User: The target is the chi subunit of DNA polymerase III.

Target sequence: MKISFYVLSESKAQDFLGFICQLTQTALNKSAQSLLILIEDETLLANLDTALWSQDSTSFIPHQCLSDNDNKSTDDRGTDDRGNDDSNIATHKLLAPVLLGNHMPADFNGIVLNTTTRPVNDFMAATNNSKPSRVLELIRPDATSTQEGRNKYKAYQQLGYELTHFKV

Starting minibinder: SELEENWEEFAKLKDEFIELVKKYEEYAIALEMWRIIRDIRRLKREALESEGEDREEKEQEVLEKLIEYKEKLREVIRRLRSQ

Here is the predicted structure of the unmutated complex.
Amino acid sequence: MKISFYVLSESKAQDFLGFICQLTQTALNKSAQSLLILIEDETLLANLDTALWSQDSTSFIPHQCLSDNDNKSTDDRGTDDRGNDDSNIATHKLLAPVLLGNHMPADFNGIVLNTTTRPVNDFMAATNNSKPSRVLELIRPDATSTQEGRNKYKAYQQLGYELTHFKV
Amino acid sequence: SELEENWEEFAKLKDEFIELVKKYEEYAIALEMWRIIRDIRRLKREALESEGEDREEKEQEVLEKLIEYKEKLREVIRRLRSQ
């Protein structure tokens, strides 16, 4: 698994949402793979959701916020769901190419942008058959983010992952 | 320029489209619309890198494609509302 660490300058860190939106746009342009943005901070989630939809008057970045319990209904209660909600349960609808959430969906094999404080392996253990093709880590210049980055780097290094870093 | 763009109307159509996309989980349509506006933005960037008559031709093409995009937004909104 490839892990790319983006070491943000002070100016990029001041526009953290903008940098994430730019990475998201780049991922959509360069890859047919889905992008998962892992977020545990509810304020960051709300602000990024808004920023992705509100790029300018004509443009947006399509994405879907994952729900905590995206379980399909069982058949024992199908009477009320058949009338109104059959189209809502229809499986022909595909997941959005960009996903925001605090968990990894089953069978995820795309790109992960990790905004959390923990290695992505913590999120892979809760899913079946999930193995991201690439992980993007964001390192801000503050002491807390830098220390979290070192901890992740060490964890990934001990797992034998391919590590690179970019100053931005 | 006169009536060059009604950005307020564009913003209203976009907001309505996004609301309907979220409501009906129509993210495949949203990706299609994103591809259209992405390509228009690329053409606009190419126009800015051009000069003279070539630039003017590309700027006119951008305007035409924005008009088509706006009409497509209206069409998709009507279709989704009729669900």
């Amino acid at each position: 698994m490839k892990i790319s660490f983006y070491v943000l300058s002070e100016s990029k860190a001041q526009d953290f949402l903008g940098f994430i939106c730019q990475l998201t746009q780049t991922a959509l342009n360069k890859s047919a793979q889905s992008l998962l943005i892992l977020i545990e901070d509810e304020t960051l989630l709300a602000n990024l959701d808004t920023a992705l939809w509100s790029q300018d008057s004509t443009s947006f970045i399509p994405h879907q916020c994952l729900s905590d319990n995206d379980n399909k209904s069982t058949d024992d209660r199908g009477t009320d769901d058949r009338g109104n909600d059959d189209s809502n349960i229809a499986t022909h609808k595909l997941l959005a190419p960009v996903l925001l959430g605090n968990h990894m969906p089953a069978d995820f094999n795309g790109i992960v942008l990790n905004t959390t404080t923990r290695p992505v392996n913590d999120f892979m253990a809760a899913t079946n058959n999930s193995k991201p093709s690439r992980v993007l880590e964001l390192i801000r210049p503050d002491a807390t983010s830098t220390q979290e980055g070192r901890n992740k780097y060490k964890a990934y290094q001990q797992l034998g992952y391919e590590l690179t870093h970019f100053k931005v | 320029s006169e009536l060059e763009e009604n950005w307020e109307e564009f913003a209203k159509l976009k907001d309505e489209f996004i609301e309907l996309v979220k409501k009906y989980e129509e993210y495949a349509i949203a990706l299609e619309m994103w591809r259209i506006i992405r390509d228009i933005r690329r053409l606009k960037r190419e126009a800015l890198e051009s000069e003279g008559e070539d630039r003017e031709e590309k700027e006119q093409e951008v305007l035409e494609k924005l008009i088509e995009y706006k009409e497509k937004l209206r069409e998709v909104i009507r279709r989704l509302r009729s669900q």

Model: All structures and outcomes discussed here come from computational prediction, not from experiment.

User: The first candidate makes four swaps in the binder: F10L, K14Y, V21W and Y69Q. What happens?

Model: It ranks far worse than the starting design, which stays the parent. No reliable pose emerges, so only the old contacts offer clues. Binder Lys14 hydrogen-bonds to the target backbone at Trp53, Asp56 and Ser59, while Phe10 and Tyr69 both engage target Thr58, and Val21 grazes target Trp53. Disturbing that network is a plausible cause, but no single swap can be blamed.

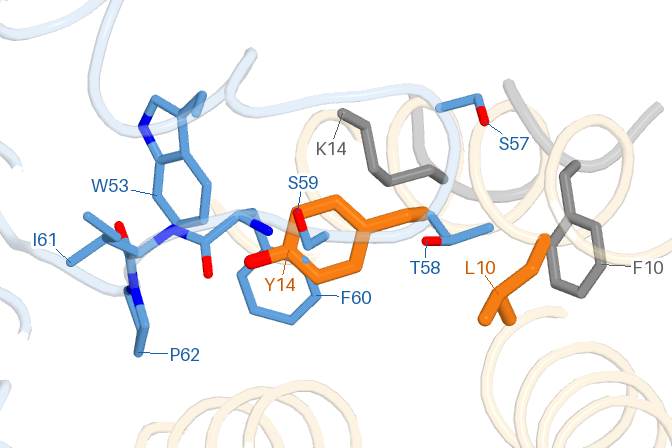
K14Y and F10L are overlaid on the parent's pose near target Trp53 and Ser57 to Pro62, with old side chains gray, new ones orange and target residues blue. The close-ups each come from a single predicted structure, whose polar contacts are dashed; the discussion ignores those that don't recur across predictions.

User: What about K14E alone?

Model: Predicted affinity falls sharply, and again the binder cannot be placed with confidence. Lysine's amine, on the first helix, can donate hydrogen bonds to several backbone carbonyls at once. Glutamate cannot, and it would bring negative charge near target Asp56, which probably explains the result.

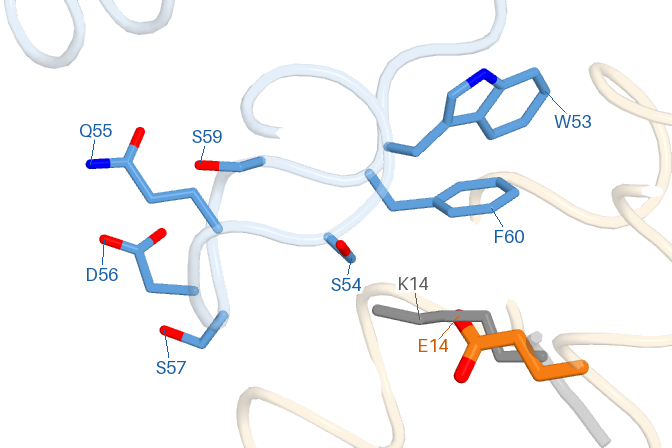
K14E is shown with target Trp53, Asp56, Ser59 and Phe60.

User: And M33S with R38E, on the second helix?

Model: The pair ranks worse. Binder Met33 rests against target Phe60, which the short serine hardly reaches. Glu38 gains hydrogen bonds to target Gln25 and Ser59, where Arg38 only brushed Asn29, but binder Lys14 loses its bond to target Trp53. The new polar contacts may not repay these losses.

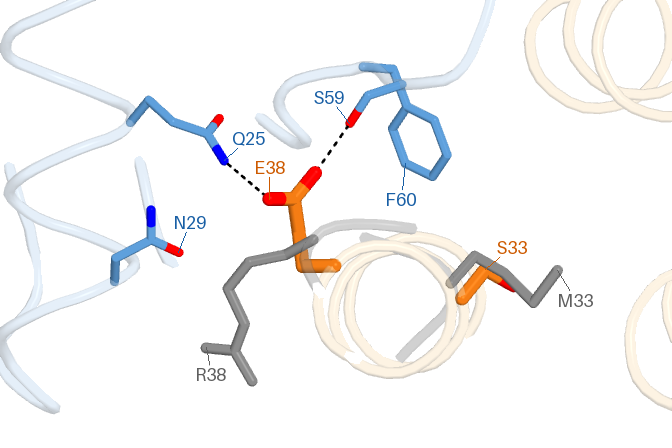
R38E and M33S appear beside target Gln25, Asn29, Ser59 and Phe60.

User: How does R41K fare?

Model: Predicted affinity rises, and this candidate becomes the parent. Binder Arg41, on the second helix, hydrogen-bonds to target Ser59, whereas lysine forms a salt bridge with target Asp56. Binder Trp7 loses touch with target Ser57, but the compact charged tip seems to suit this polar loop well enough to compensate.

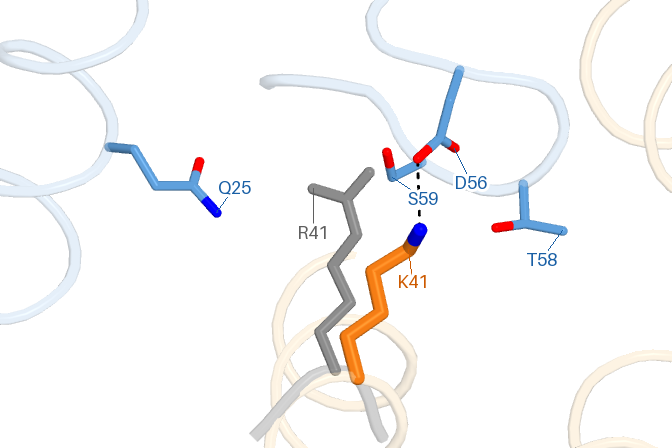
R41K is shown near target Asp56, Thr58 and Ser59.

User: Next come K22E and Y27Q.

Model: The modelled interface deteriorates badly. Binder Glu22 keeps lysine's packing on target Trp53 and adds a hydrogen bond to it. Tyr27 lies against target His63, Gln64 and Ala96, while glutamine bonds to the His63 backbone but packs only on Gln64. Binder Trp34 also lets go of target Gln25. Lost aromatic surface or the charge reversal near target Asp49 could be responsible.

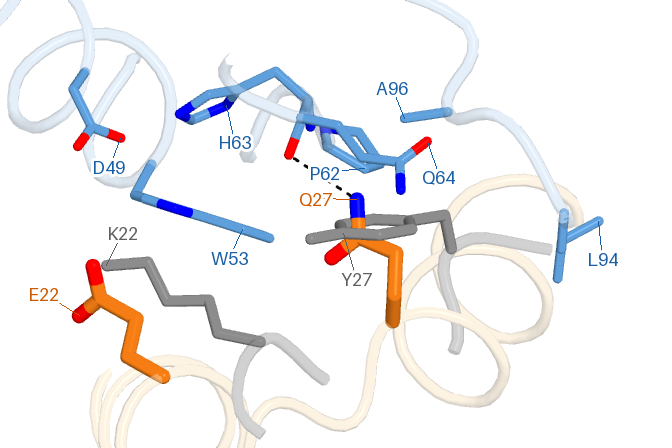
Y27Q and K22E are drawn with target Asp49, Trp53, His63, Gln64 and Ala96.

User: What do I18W, K22Y, A30K and W34L do together?

Model: They are expected to hurt severely, and no trustworthy pose results. In the parent, binder Trp34 spans target Gln25, Leu28, Asn29, Phe60 and Pro62, more than leucine is likely to cover. Binder Ile18 and Lys22 lie on target Trp53, and Ala30 sits close to Phe60 and Pro62, so larger replacements may crowd the interface. These effects cannot be separated.

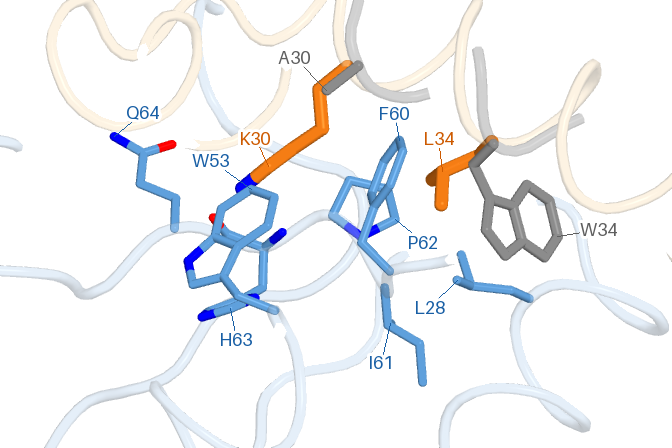
W34L and A30K are superimposed on the parent's pose by target Leu28, Trp53, Phe60 and Pro62.

User: What about D15P with I37L?

Model: The modelled interface improves, and both swaps carry forward. Binder position 15 has no stable target contact before or after. On the second helix, Ile37 packs on target Thr58 and Ser59, while leucine turns to Phe60, a natural hydrophobic partner. Binder Lys22 gains a salt bridge to target Asp49 and Lys41 now bonds to the Thr58 backbone, though Trp34 loses target Gln25. Leucine is the more obvious contributor, but proline could act through the shape of the first helix.

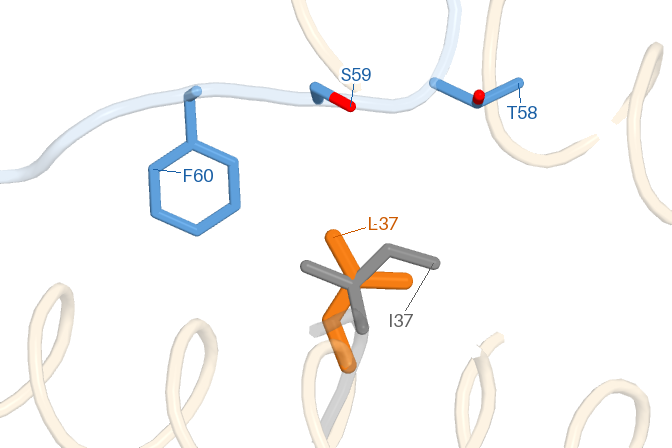
I37L is shown against target Thr58, Ser59 and Phe60.

User: And F10H plus K41S?

Model: This candidate ranks much worse. Binder His10 keeps phenylalanine's packing on target Thr58 and adds a backbone hydrogen bond. Ser41, however, makes no lasting contact, whereas Lys41 bonds to target Thr58 and Ser59. Serine is probably too short, although histidine's polarity may also carry a cost.

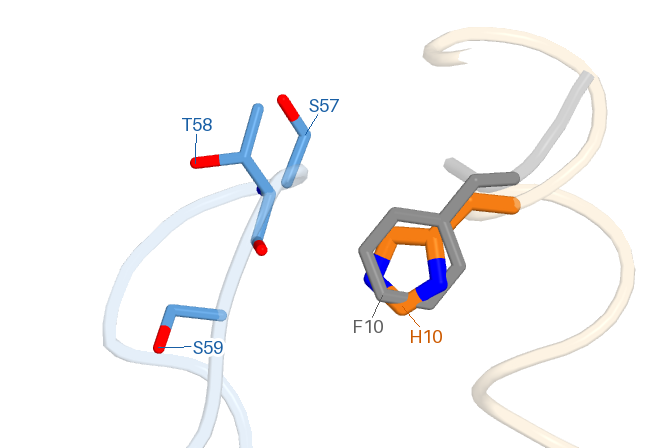
F10H appears next to target Ser57, Thr58 and Ser59.

User: How do Y27R and L37F compare with the parent?

Model: Predicted affinity falls steeply. Binder Arg27 keeps tyrosine's contact with target Gln64 but loses Ala96. Phe37 lies on target Thr58 and Ser59 instead of Phe60, and its neighbor Lys41 loses its bonds to Thr58, perhaps displaced by the ring. The salt bridge from binder Lys22 to target Asp49 also disappears. Either swap could be responsible.

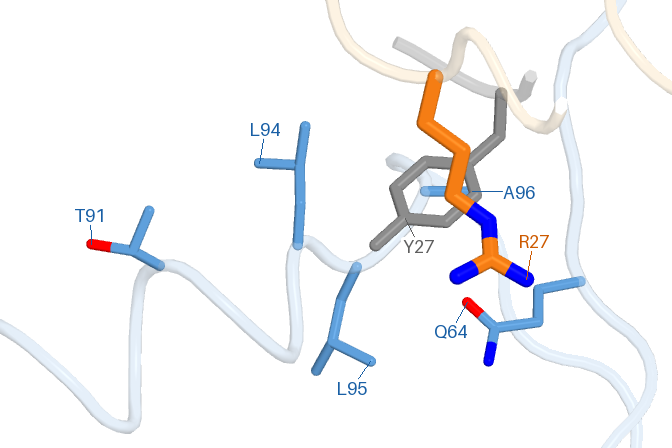
Y27R is shown with target Gln64, Leu94, Leu95 and Ala96.

User: What does W7M do by itself?

Model: It is expected to hurt. Both side chains pack on target Thr58 from the start of the first helix. Elsewhere, binder Leu37 loses target Phe60 and Lys41 loses the Thr58 backbone, while Lys14 and Trp34 gain hydrogen bonds. These mixed changes give no clear explanation, though tryptophan's broad ring may seat the binder better.

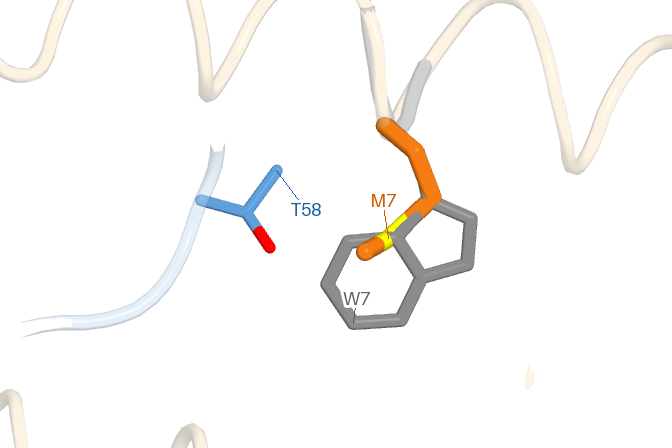
W7M is drawn beside target Thr58.

User: And I18M?

Model: The candidate ranks worse. Methionine packs on target Trp53 just as isoleucine does. Binder Lys41 loses its bond to target Ser59, but Phe10 and Lys14 gain contacts, so the contacts do not account for the result. The stiffer, branched isoleucine may simply fit better.

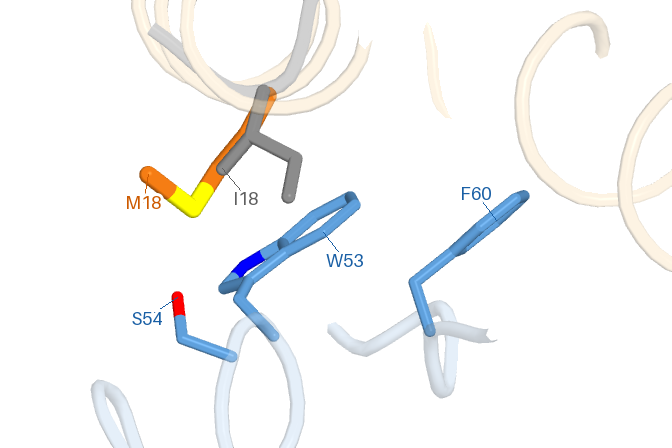
I18M is shown near target Trp53, Ser54 and Phe60.

User: What if K14E is combined with F10Y?

Model: The modelled interface deteriorates drastically, leaving no dependable pose. The parent's Lys14 bonds to the target backbone at Asp56 and Ser59, and its Phe10 rests on target Thr58. K14E alone had the same effect on an earlier parent, so it is probably sufficient, and little can be learned about tyrosine.

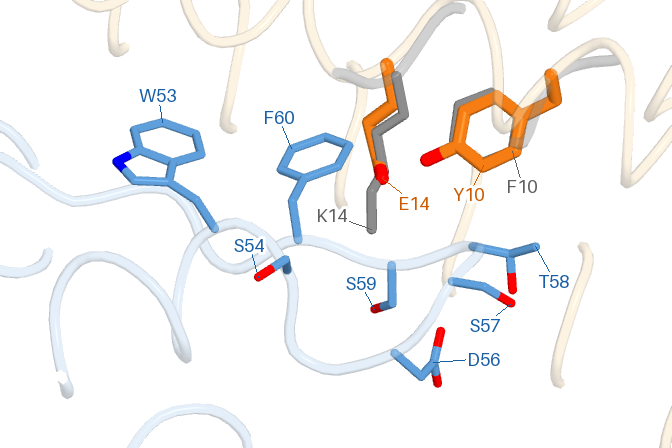
K14E and F10Y appear with target Asp56, Thr58, Ser59 and Phe60.

User: What about E25Q, in the binder's first loop?

Model: Predicted affinity is essentially unchanged, and the parent is kept. Binder Glu25 has no persistent partner, and glutamine only skims target Asp68, Asn69 and Lys72. Binder Lys14 loses some packing on target Ser59, apparently at little cost. Position 25 seems peripheral.

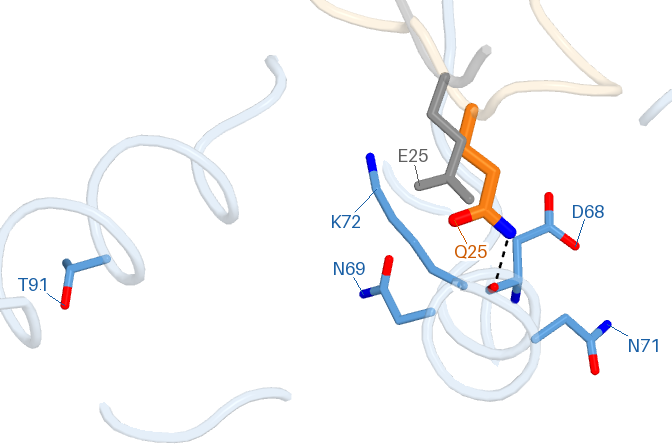
E25Q is shown near target Asp68, Asn69 and Lys72.

User: The next candidate has A11I, L31Y, R45E and S82A.

Model: It ranks better and becomes the parent, with all four swaps. Binder Ile11 extends alanine's contact with target Ser57 to Thr58. Where Leu31 packs only on target Pro97, tyrosine also covers Pro62 and hydrogen-bonds to the backbone of Pro62 and Val98. A ring with a hydroxyl suits a patch of prolines and exposed backbone. Binder Lys14 gains backbone bonds to target Trp53 and Ser57, though Lys41 loses Ser59. Binder positions 45 and 82 make no regular contact, so Tyr31 and Ile11 are the likelier contributors, but neither is tested alone.

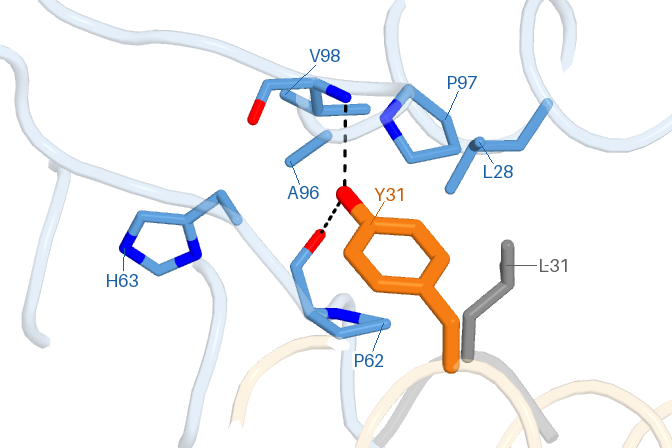
L31Y is shown among target Leu28, Pro62, Pro97 and Val98.

User: How does W7H do on this parent?

Model: Predicted affinity falls a long way. Histidine still touches target Thr58, but binder Phe10 loses target Phe60, Ile11 loses Thr58, and Lys14 loses its bond to Ser57. As with methionine, reaching Thr58 is not enough, which suggests that tryptophan's bulk helps position the first helix.

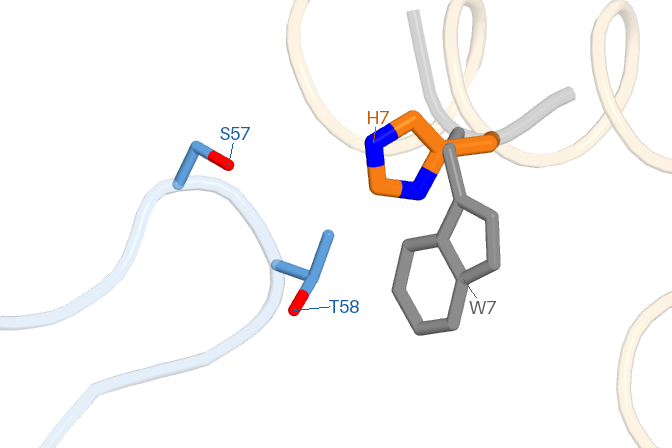
W7H appears beside target Ser57 and Thr58.

User: And Y24V with Y69E?

Model: The pair is expected to hurt greatly. Binder position 24 has no stable target contact either way, and Tyr69, on the third helix, has only a faint one with target Phe60, which glutamate lacks. Yet binder Phe10 loses target Thr58 and Phe60, and Ile11 loses Ser57, while Ile18, Tyr27 and Met33 gain contacts. The binder seems to shift, perhaps because one or both tyrosines support its helical bundle.

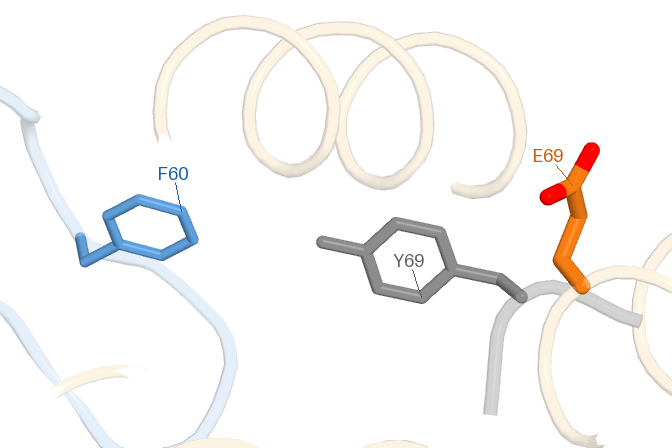
Y69E is shown with target Phe60.

User: Which design is best overall?

Model: It is the parent carrying A11I, D15P, L31Y, I37L, R41K, R45E and S82A. It ranks far better than the start, and its interface is predicted with confidence.

Final sequence: SELEENWEEFIKLKPEFIELVKKYEEYAIAYEMWRILRDIKRLKEEALESEGEDREEKEQEVLEKLIEYKEKLREVIRRLRAQ

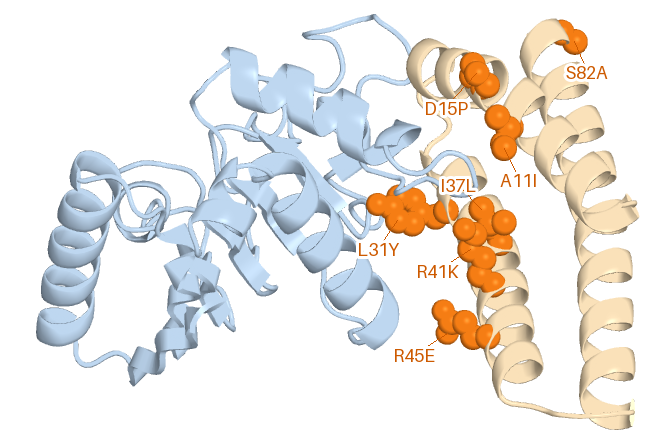
The whole final complex shows the target in pale blue and the binder in pale orange, with side chains that differ from the start as orange spheres.

User: What does this target want from a binder?

Model: The predictions favor a binder that grips the target from Trp53 through the loop running from Asp56 to Gln64. Binder Lys14 donates hydrogen bonds to the backbone there, and Lys41 reaches target Thr58. Around them, hydrophobic side chains are favored: Trp7, Phe10 and Ile11 on target Thr58, Phe17 and Leu37 on Phe60, and Ile18 and Val21 on Trp53.

Aromatic residues cover the neighboring surface, with binder Trp34 on target Leu28, Phe60 and Pro62, Tyr27 on His63 and Gln64, and Tyr31 on Pro62 and Pro97, bonding to nearby backbone. Binder Lys22 pairs with target Asp49.

The clearest things to avoid are glutamate at binder position 14, a smaller residue at 7, and methionine at 18. With less certainty, because the swaps come in combination, the predictions also disfavor shortening Lys41, enlarging Leu37, and replacing Trp34 or the tyrosines at 24, 27 and 69. Extra hydrogen bonds do not appear to make up for lost packing.